Client: The target is the sulfurtransferase TusA: MLSPVTIAKEIDARGSFCPGPLMELIRTVRSAAVGDVIAVLSSDPGSVKDIPAWVAKANHELVALEDVGGDAKRFIVRKTH

The starting nanobody, numbered sequentially along its chain, is: EVQLVESGGGLVQAGGSLRLSCAASGFTVSAHSMTWYRQAPGKEREWVAAINILGIPTYADSVKGRFTISRDNSKNTVYLQMNSLKPEDTAVYYCNVLILASRLELFEYWGQGTQVTVSS

Consultant: All structures and binding effects here are computational predictions, with no experimental measurements behind them.

Client: What does S33F do? The binder's S33, in CDR1, hydrogen-bonds to the target's E61 and rests against E61 and V63.

Consultant: It ranks far worse than the start, and no reliable binding arrangement emerges. A phenyl ring is probably too bulky for this spot on the target's strand. The start remains the incumbent, meaning the best design so far.

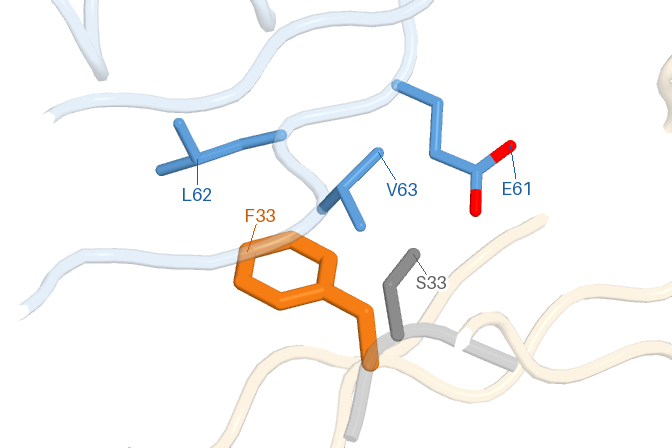
S33F is shown near the target's E61, L62 and V63, with the old side chain gray, the new one orange and target residues blue. Only one of the repeated predictions is pictured each time, with dashes for its possible hydrogen bonds; the text goes by what most predictions agree on, which may be fewer bonds.

Client: And L106F, in CDR3? The leucine pairs its backbone with the target's V5 and touches V5 and V37.

Consultant: Predicted binding is reduced, so the leucine stays. The phenylalanine keeps the backbone pairing but lies against the target's I7, V63 and I76. Binder L104 gains a backbone bond to I7, while binder L100 loses I76. The ring may displace a neighbor that already covered this patch.

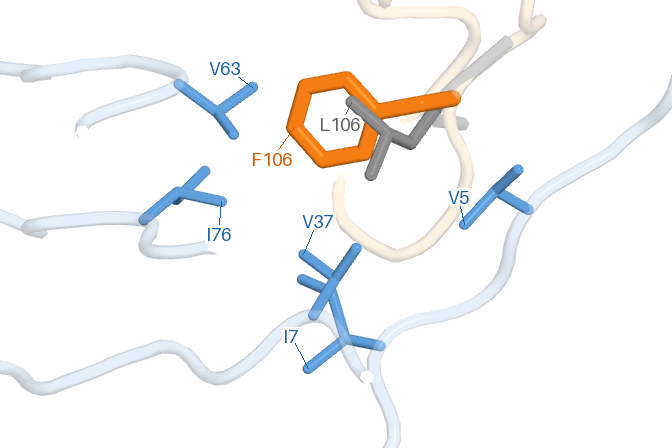
L106F is shown with the target's V5, I7, V37, V63 and I76.

Client: Next door, F107 lies against the target's L2 and P4. What about F107L?

Consultant: This is expected to enhance affinity greatly, and it becomes the incumbent. Leucine touches the same residues, but its neighbors shift: binder L104 pairs its backbone with target I7, binder L106 trades side-chain contact with V5 for I7, and binder E108 reaches V5. A smaller, flexible side chain may let CDR3 settle along more of the target's N-terminal strand.

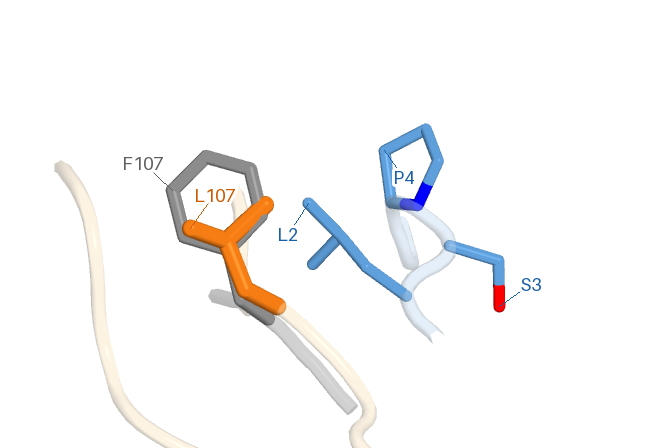
F107L appears beside the target's L2, S3 and P4.

Client: Binder E108 pairs its backbone with target S3, touches V5 and forms a salt bridge with R78. How does E108Y fare?

Consultant: It ranks far worse than the incumbent. Tyrosine keeps the backbone pairing, touches S3, V5 and R78, and even hydrogen-bonds to R78, but the salt bridge is gone. Binder N96 also loses its hydrogen bond to R78, and binder L98 loses V5. The arginine seems to favor a negative partner over a bulky neutral one.

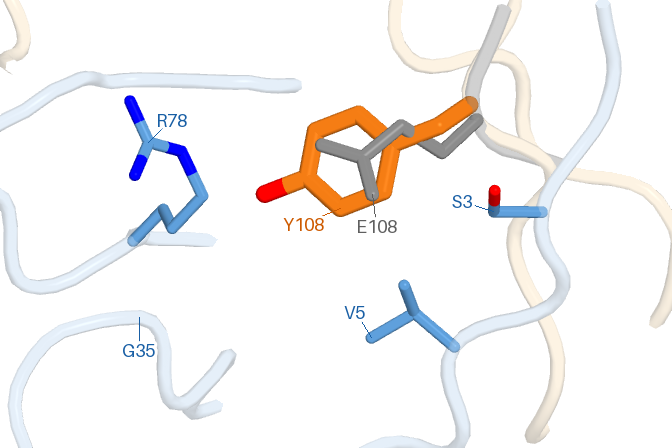
E108Y is drawn with the target's S3, V5, G35 and R78.

Client: What about R103P+L106K? R103 forms a salt bridge with target E10 and a backbone hydrogen bond to R74, whose like charge is close by. L106 pairs with target V5 and touches I7 and V37.

Consultant: Predicted binding is sharply reduced, and the complex cannot be placed with confidence. Proline removes the charge and restricts the backbone, while lysine brings a charge to a hydrophobic patch. Either could be responsible.

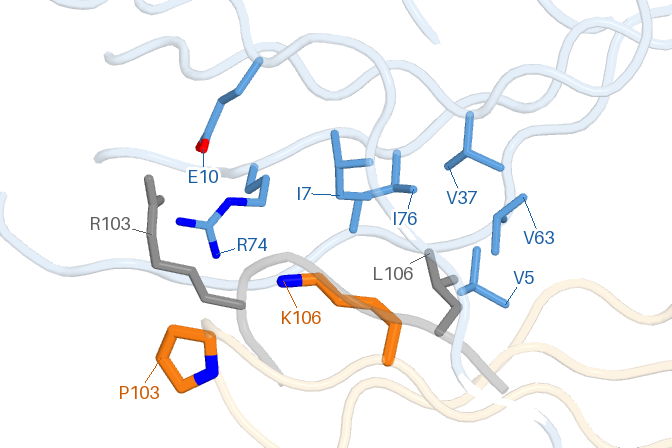
R103P+L106K is shown among the target's V5, I7, E10, V37, V63, R74 and I76.

Client: Binder L98, in CDR3, sits against the target's V5, V63 and R78. What happens with L98F?

Consultant: The variant ranks far worse and has no dependable pose. Leucine spans neighboring target strands here, and a rigid ring probably does not fit between them and the binder.

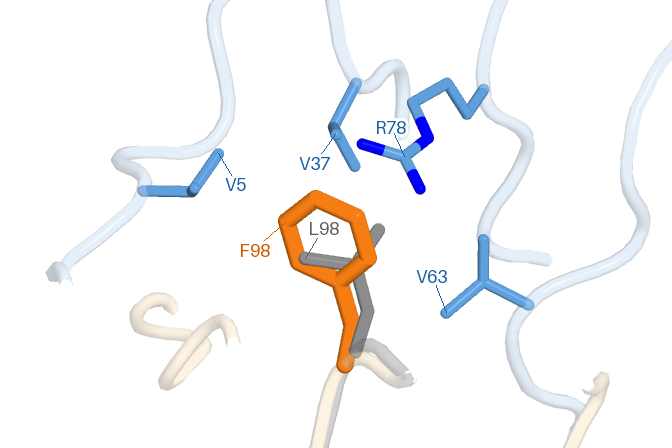
L98F, laid onto the earlier design's pose, is shown with the target's V5, V37, V63 and R78.

Client: And T35N+N52Y? The binder's T35, in CDR1, hydrogen-bonds to target E61, and its N52, in CDR2, only grazes L62.

Consultant: The pair is expected to reduce affinity heavily, with no convincing complex predicted. Asparagine may misplace the hydrogen-bond donor, or tyrosine may crowd L62. This step cannot separate the two.

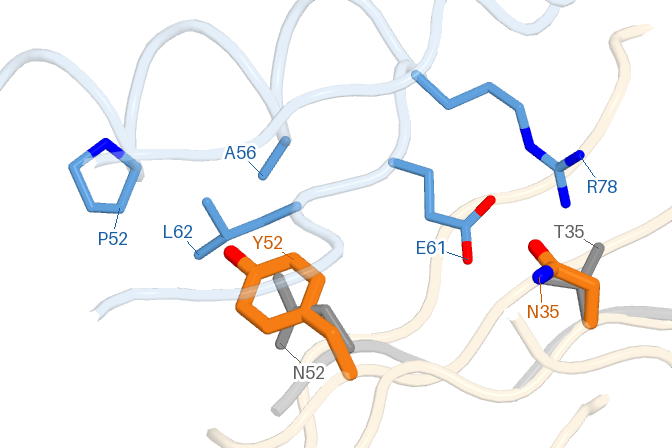
T35N+N52Y, overlaid on the earlier design's pose, appears with the target's P52, A56, E61, L62 and R78.

Client: How about S33R+L54Y? S33 touches and hydrogen-bonds to target E61, while L54, in CDR2, rests on the target's P52 and L62.

Consultant: It ranks far below the incumbent, and its placement is uncertain. Arginine might look like a natural partner for E61, but opposite charges help only if there is room. Both replacements are larger, so crowding at either site is plausible.

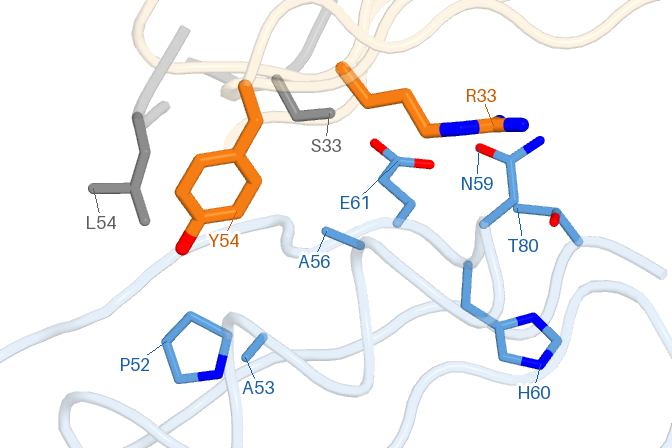
S33R+L54Y is drawn with the target's P52, A53, A56, N59, H60, E61 and T80.

Client: Then S33G+L98I, changing the serine at target E61 and the leucine against V5, V63 and R78?

Consultant: Predicted binding is much reduced, without a trustworthy pose. Glycine leaves no side chain to meet E61, and isoleucine branches closer to the backbone than leucine does. Lost contact or altered shape could each explain it.

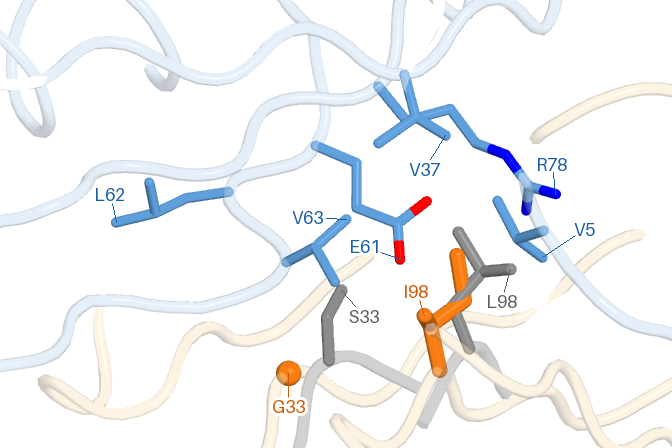
S33G+L98I is shown with the target's V5, V37, E61, L62, V63 and R78.

Client: What does R103K+Y109F give? R103 has its salt bridge to target E10 and backbone bond to R74, and Y109 touches target L2.

Consultant: It ranks far worse. F109 still touches L2 and K103 keeps the backbone bond, but the salt bridge disappears. Lysine's shorter reach is a likely cause, though the missing tyrosine hydroxyl may contribute.

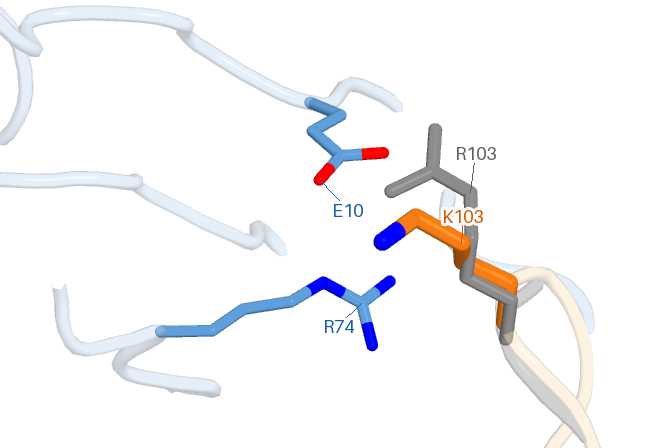
The R103K mutation appears with the target's E10 and R74.

Client: And L106K alone, replacing the leucine that pairs with target V5 and touches I7 and V37?

Consultant: Affinity is expected to fall steeply, and no binding arrangement is well supported. Burying a charge among these hydrophobic residues is probably costly. This mutation could account for the R103P+L106K result, so the proline's own effect stays unknown.

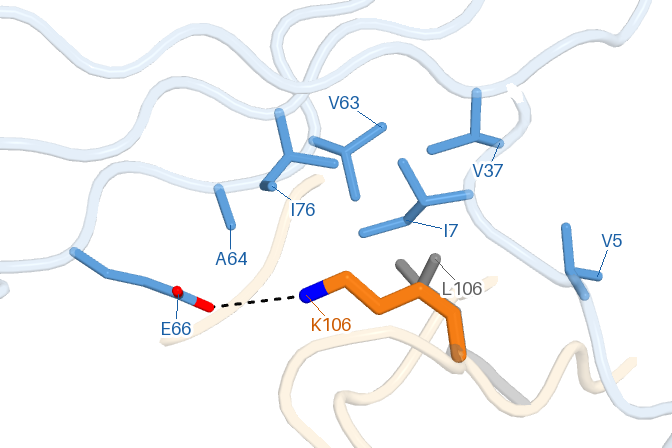
L106K is shown among the target's V5, I7, V37, V63, A64, E66 and I76.

Client: What about I53R+L104R? I53, in CDR2, lies against the target's L62, A64 and L65, and L104 pairs its backbone with target I7.

Consultant: The pair ranks worse, so the incumbent holds. R104 keeps the backbone pairing, while R53 swaps the hydrophobic contacts for a hydrogen bond to the L65 backbone. Binder Y37 and N96 also lose hydrogen bonds to target R78. The lost packing may matter, but neither arginine is isolated.

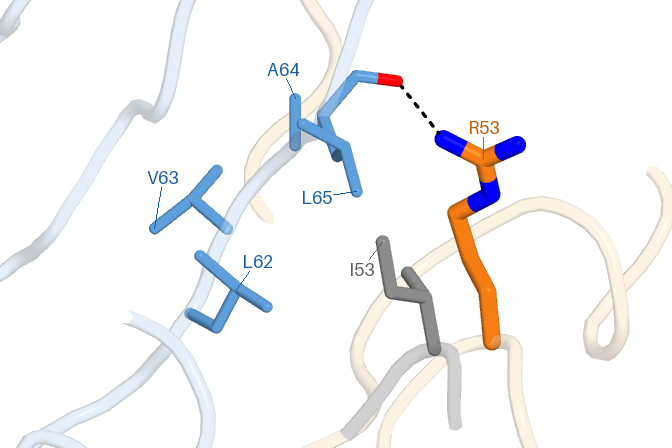
The I53R mutation is drawn beside the target's L62, V63, A64 and L65.

Client: L104 meets target I7 through its backbone. What does L104G do?

Consultant: Predicted binding is greatly reduced, and the pose becomes unreliable. Glycine can make the same backbone bond, so the contacts alone do not explain this. Its flexibility may loosen the shape CDR3 needs for strand pairing.

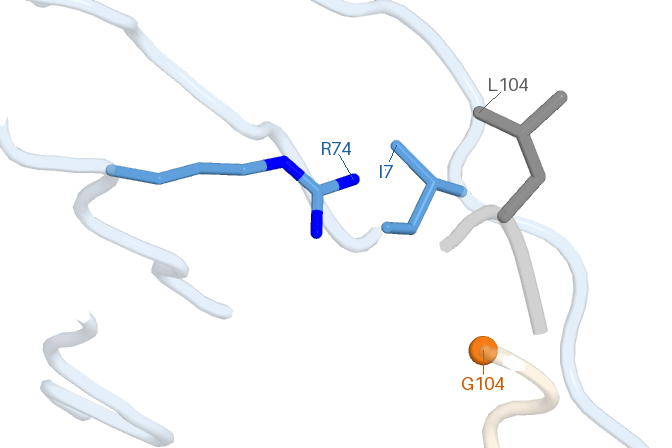
L104G, superimposed on the earlier design's pose, is shown with the target's I7 and R74.

Client: How does I53V+E105T compare? I53 touches the target's L62, A64 and L65, and E105, in CDR3, hydrogen-bonds to target T6.

Consultant: Predicted binding is improved, and both mutations join F107L in the new incumbent. V53 keeps L62 and A64 but gives up L65, while T105 loses the T6 bond and only brushes P4 and V5. The contacts offer no clear reason. Threonine's preference for strands may help, but neither mutation can take the credit alone.

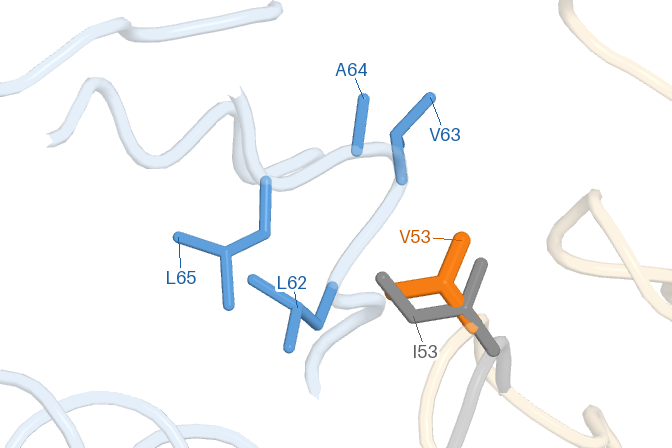
The I53V mutation appears with the target's L62, V63, A64 and L65.

Client: And S33T+L54F? S33 hydrogen-bonds to target E61 and touches E61 and V63, while L54 contacts the target's P52 and L62.

Consultant: This ranks far worse than the new incumbent. T33 still touches E61 but hydrogen-bonds to the L62 backbone instead, and F54 moves to L65. Binder N52 loses L62, and binder V53 loses L62 and A64. CDR2 appears to be pushed out of place, by either mutation or both.

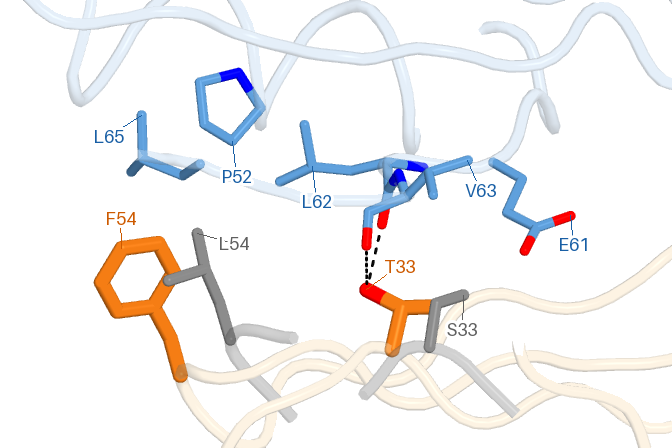
S33T+L54F is shown with the target's P52, E61, L62, V63 and L65.

Client: What of L98D, at the leucine touching the target's V5, V63 and R78?

Consultant: It is expected to reduce affinity severely, and no credible pose is found. Aspartate could in principle pair with R78, but it would put a charge against the valines. Together with L98F, this suggests the site needs both hydrophobicity and the right shape.

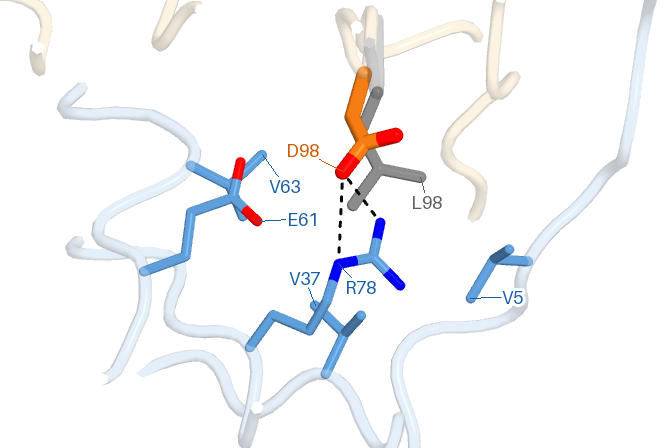
L98D is drawn with the target's V5, V37, E61, V63 and R78.

Client: How does S33N fare, given the serine's hydrogen bond to target E61 and its contact with E61 and V63?

Consultant: Predicted binding is essentially unchanged, and the serine stays. N33 touches E61, L62 and V63 without that hydrogen bond. Meanwhile, binder W47 hydrogen-bonds to E61, binder T35 rests against it, and binder L106 touches target V37. The serine's bond seems replaceable when a compact polar residue fits and neighbors compensate.

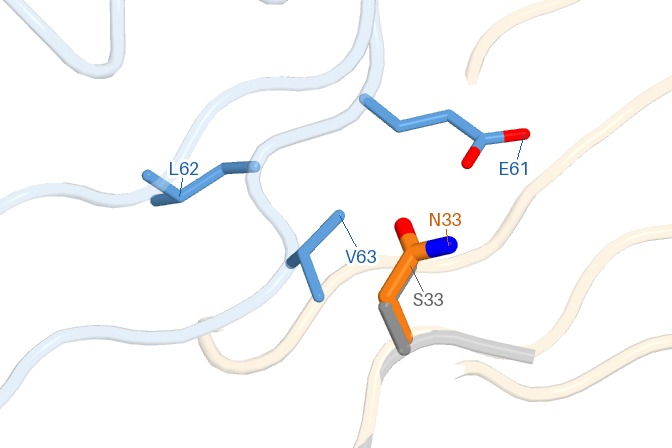
S33N appears beside the target's E61, L62 and V63.

Client: The binder's Y59, in CDR2, makes a backbone hydrogen bond with the target's N59. What about Y59F?

Consultant: It ranks about the same, so the incumbent is kept. The backbone bond persists, and binder Y37 gains contact with target R78. The hydroxyl apparently contributes little.

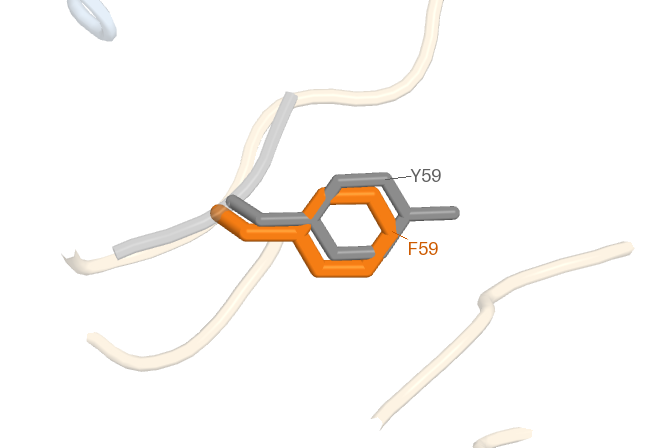
Y59F is shown with no target residue close enough to be drawn.

Client: Which design is best overall?

Consultant: The one carrying I53V+E105T+F107L, which ranks far better than the start and has a confidently predicted interface: EVQLVESGGGLVQAGGSLRLSCAASGFTVSAHSMTWYRQAPGKEREWVAAINVLGIPTYADSVKGRFTISRDNSKNTVYLQMNSLKPEDTAVYYCNVLILASRLTLLEYWGQGTQVTVSS

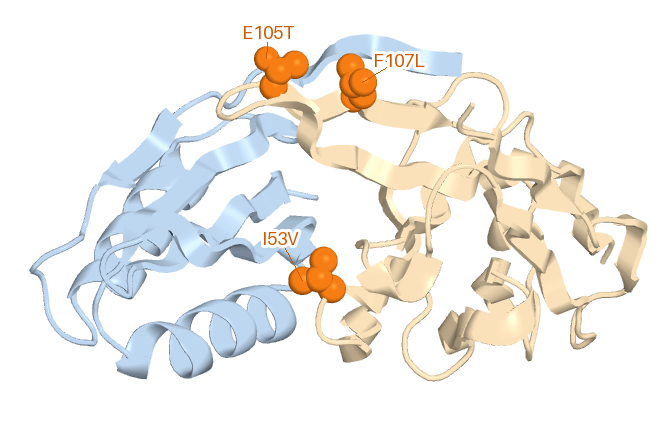
The whole final complex is shown with the target pale blue, the binder pale orange and side chains that differ from the start as orange spheres.

Client: What does this target want from a binder?

Consultant: The predictions favor a CDR3 that runs along the target's N-terminal strand, with binder residues 104, 106, 108 and 110 pairing backbones with I7, V5, S3 and M1. In the binder, they favor leucine over aromatic or charged replacements at 98 and 106, leucine over phenylalanine at 107, and no glycine at 104. They also favor E108 opposite the target's R78 and, less certainly, R103 opposite its E10.

Around the target's E61, compact polar residues are preferred: serine or asparagine at binder position 33, with threonine retained at 35. Near the target's P52, L62 and A64, the best design uses aliphatic V53 and L54, and it carries T105 in CDR3, though that evidence comes from paired mutations. Binder position 59 accepts tyrosine or phenylalanine. Overall, the predictions argue against adding bulky rings at close contacts, putting charges on hydrophobic patches, and giving up the salt bridges.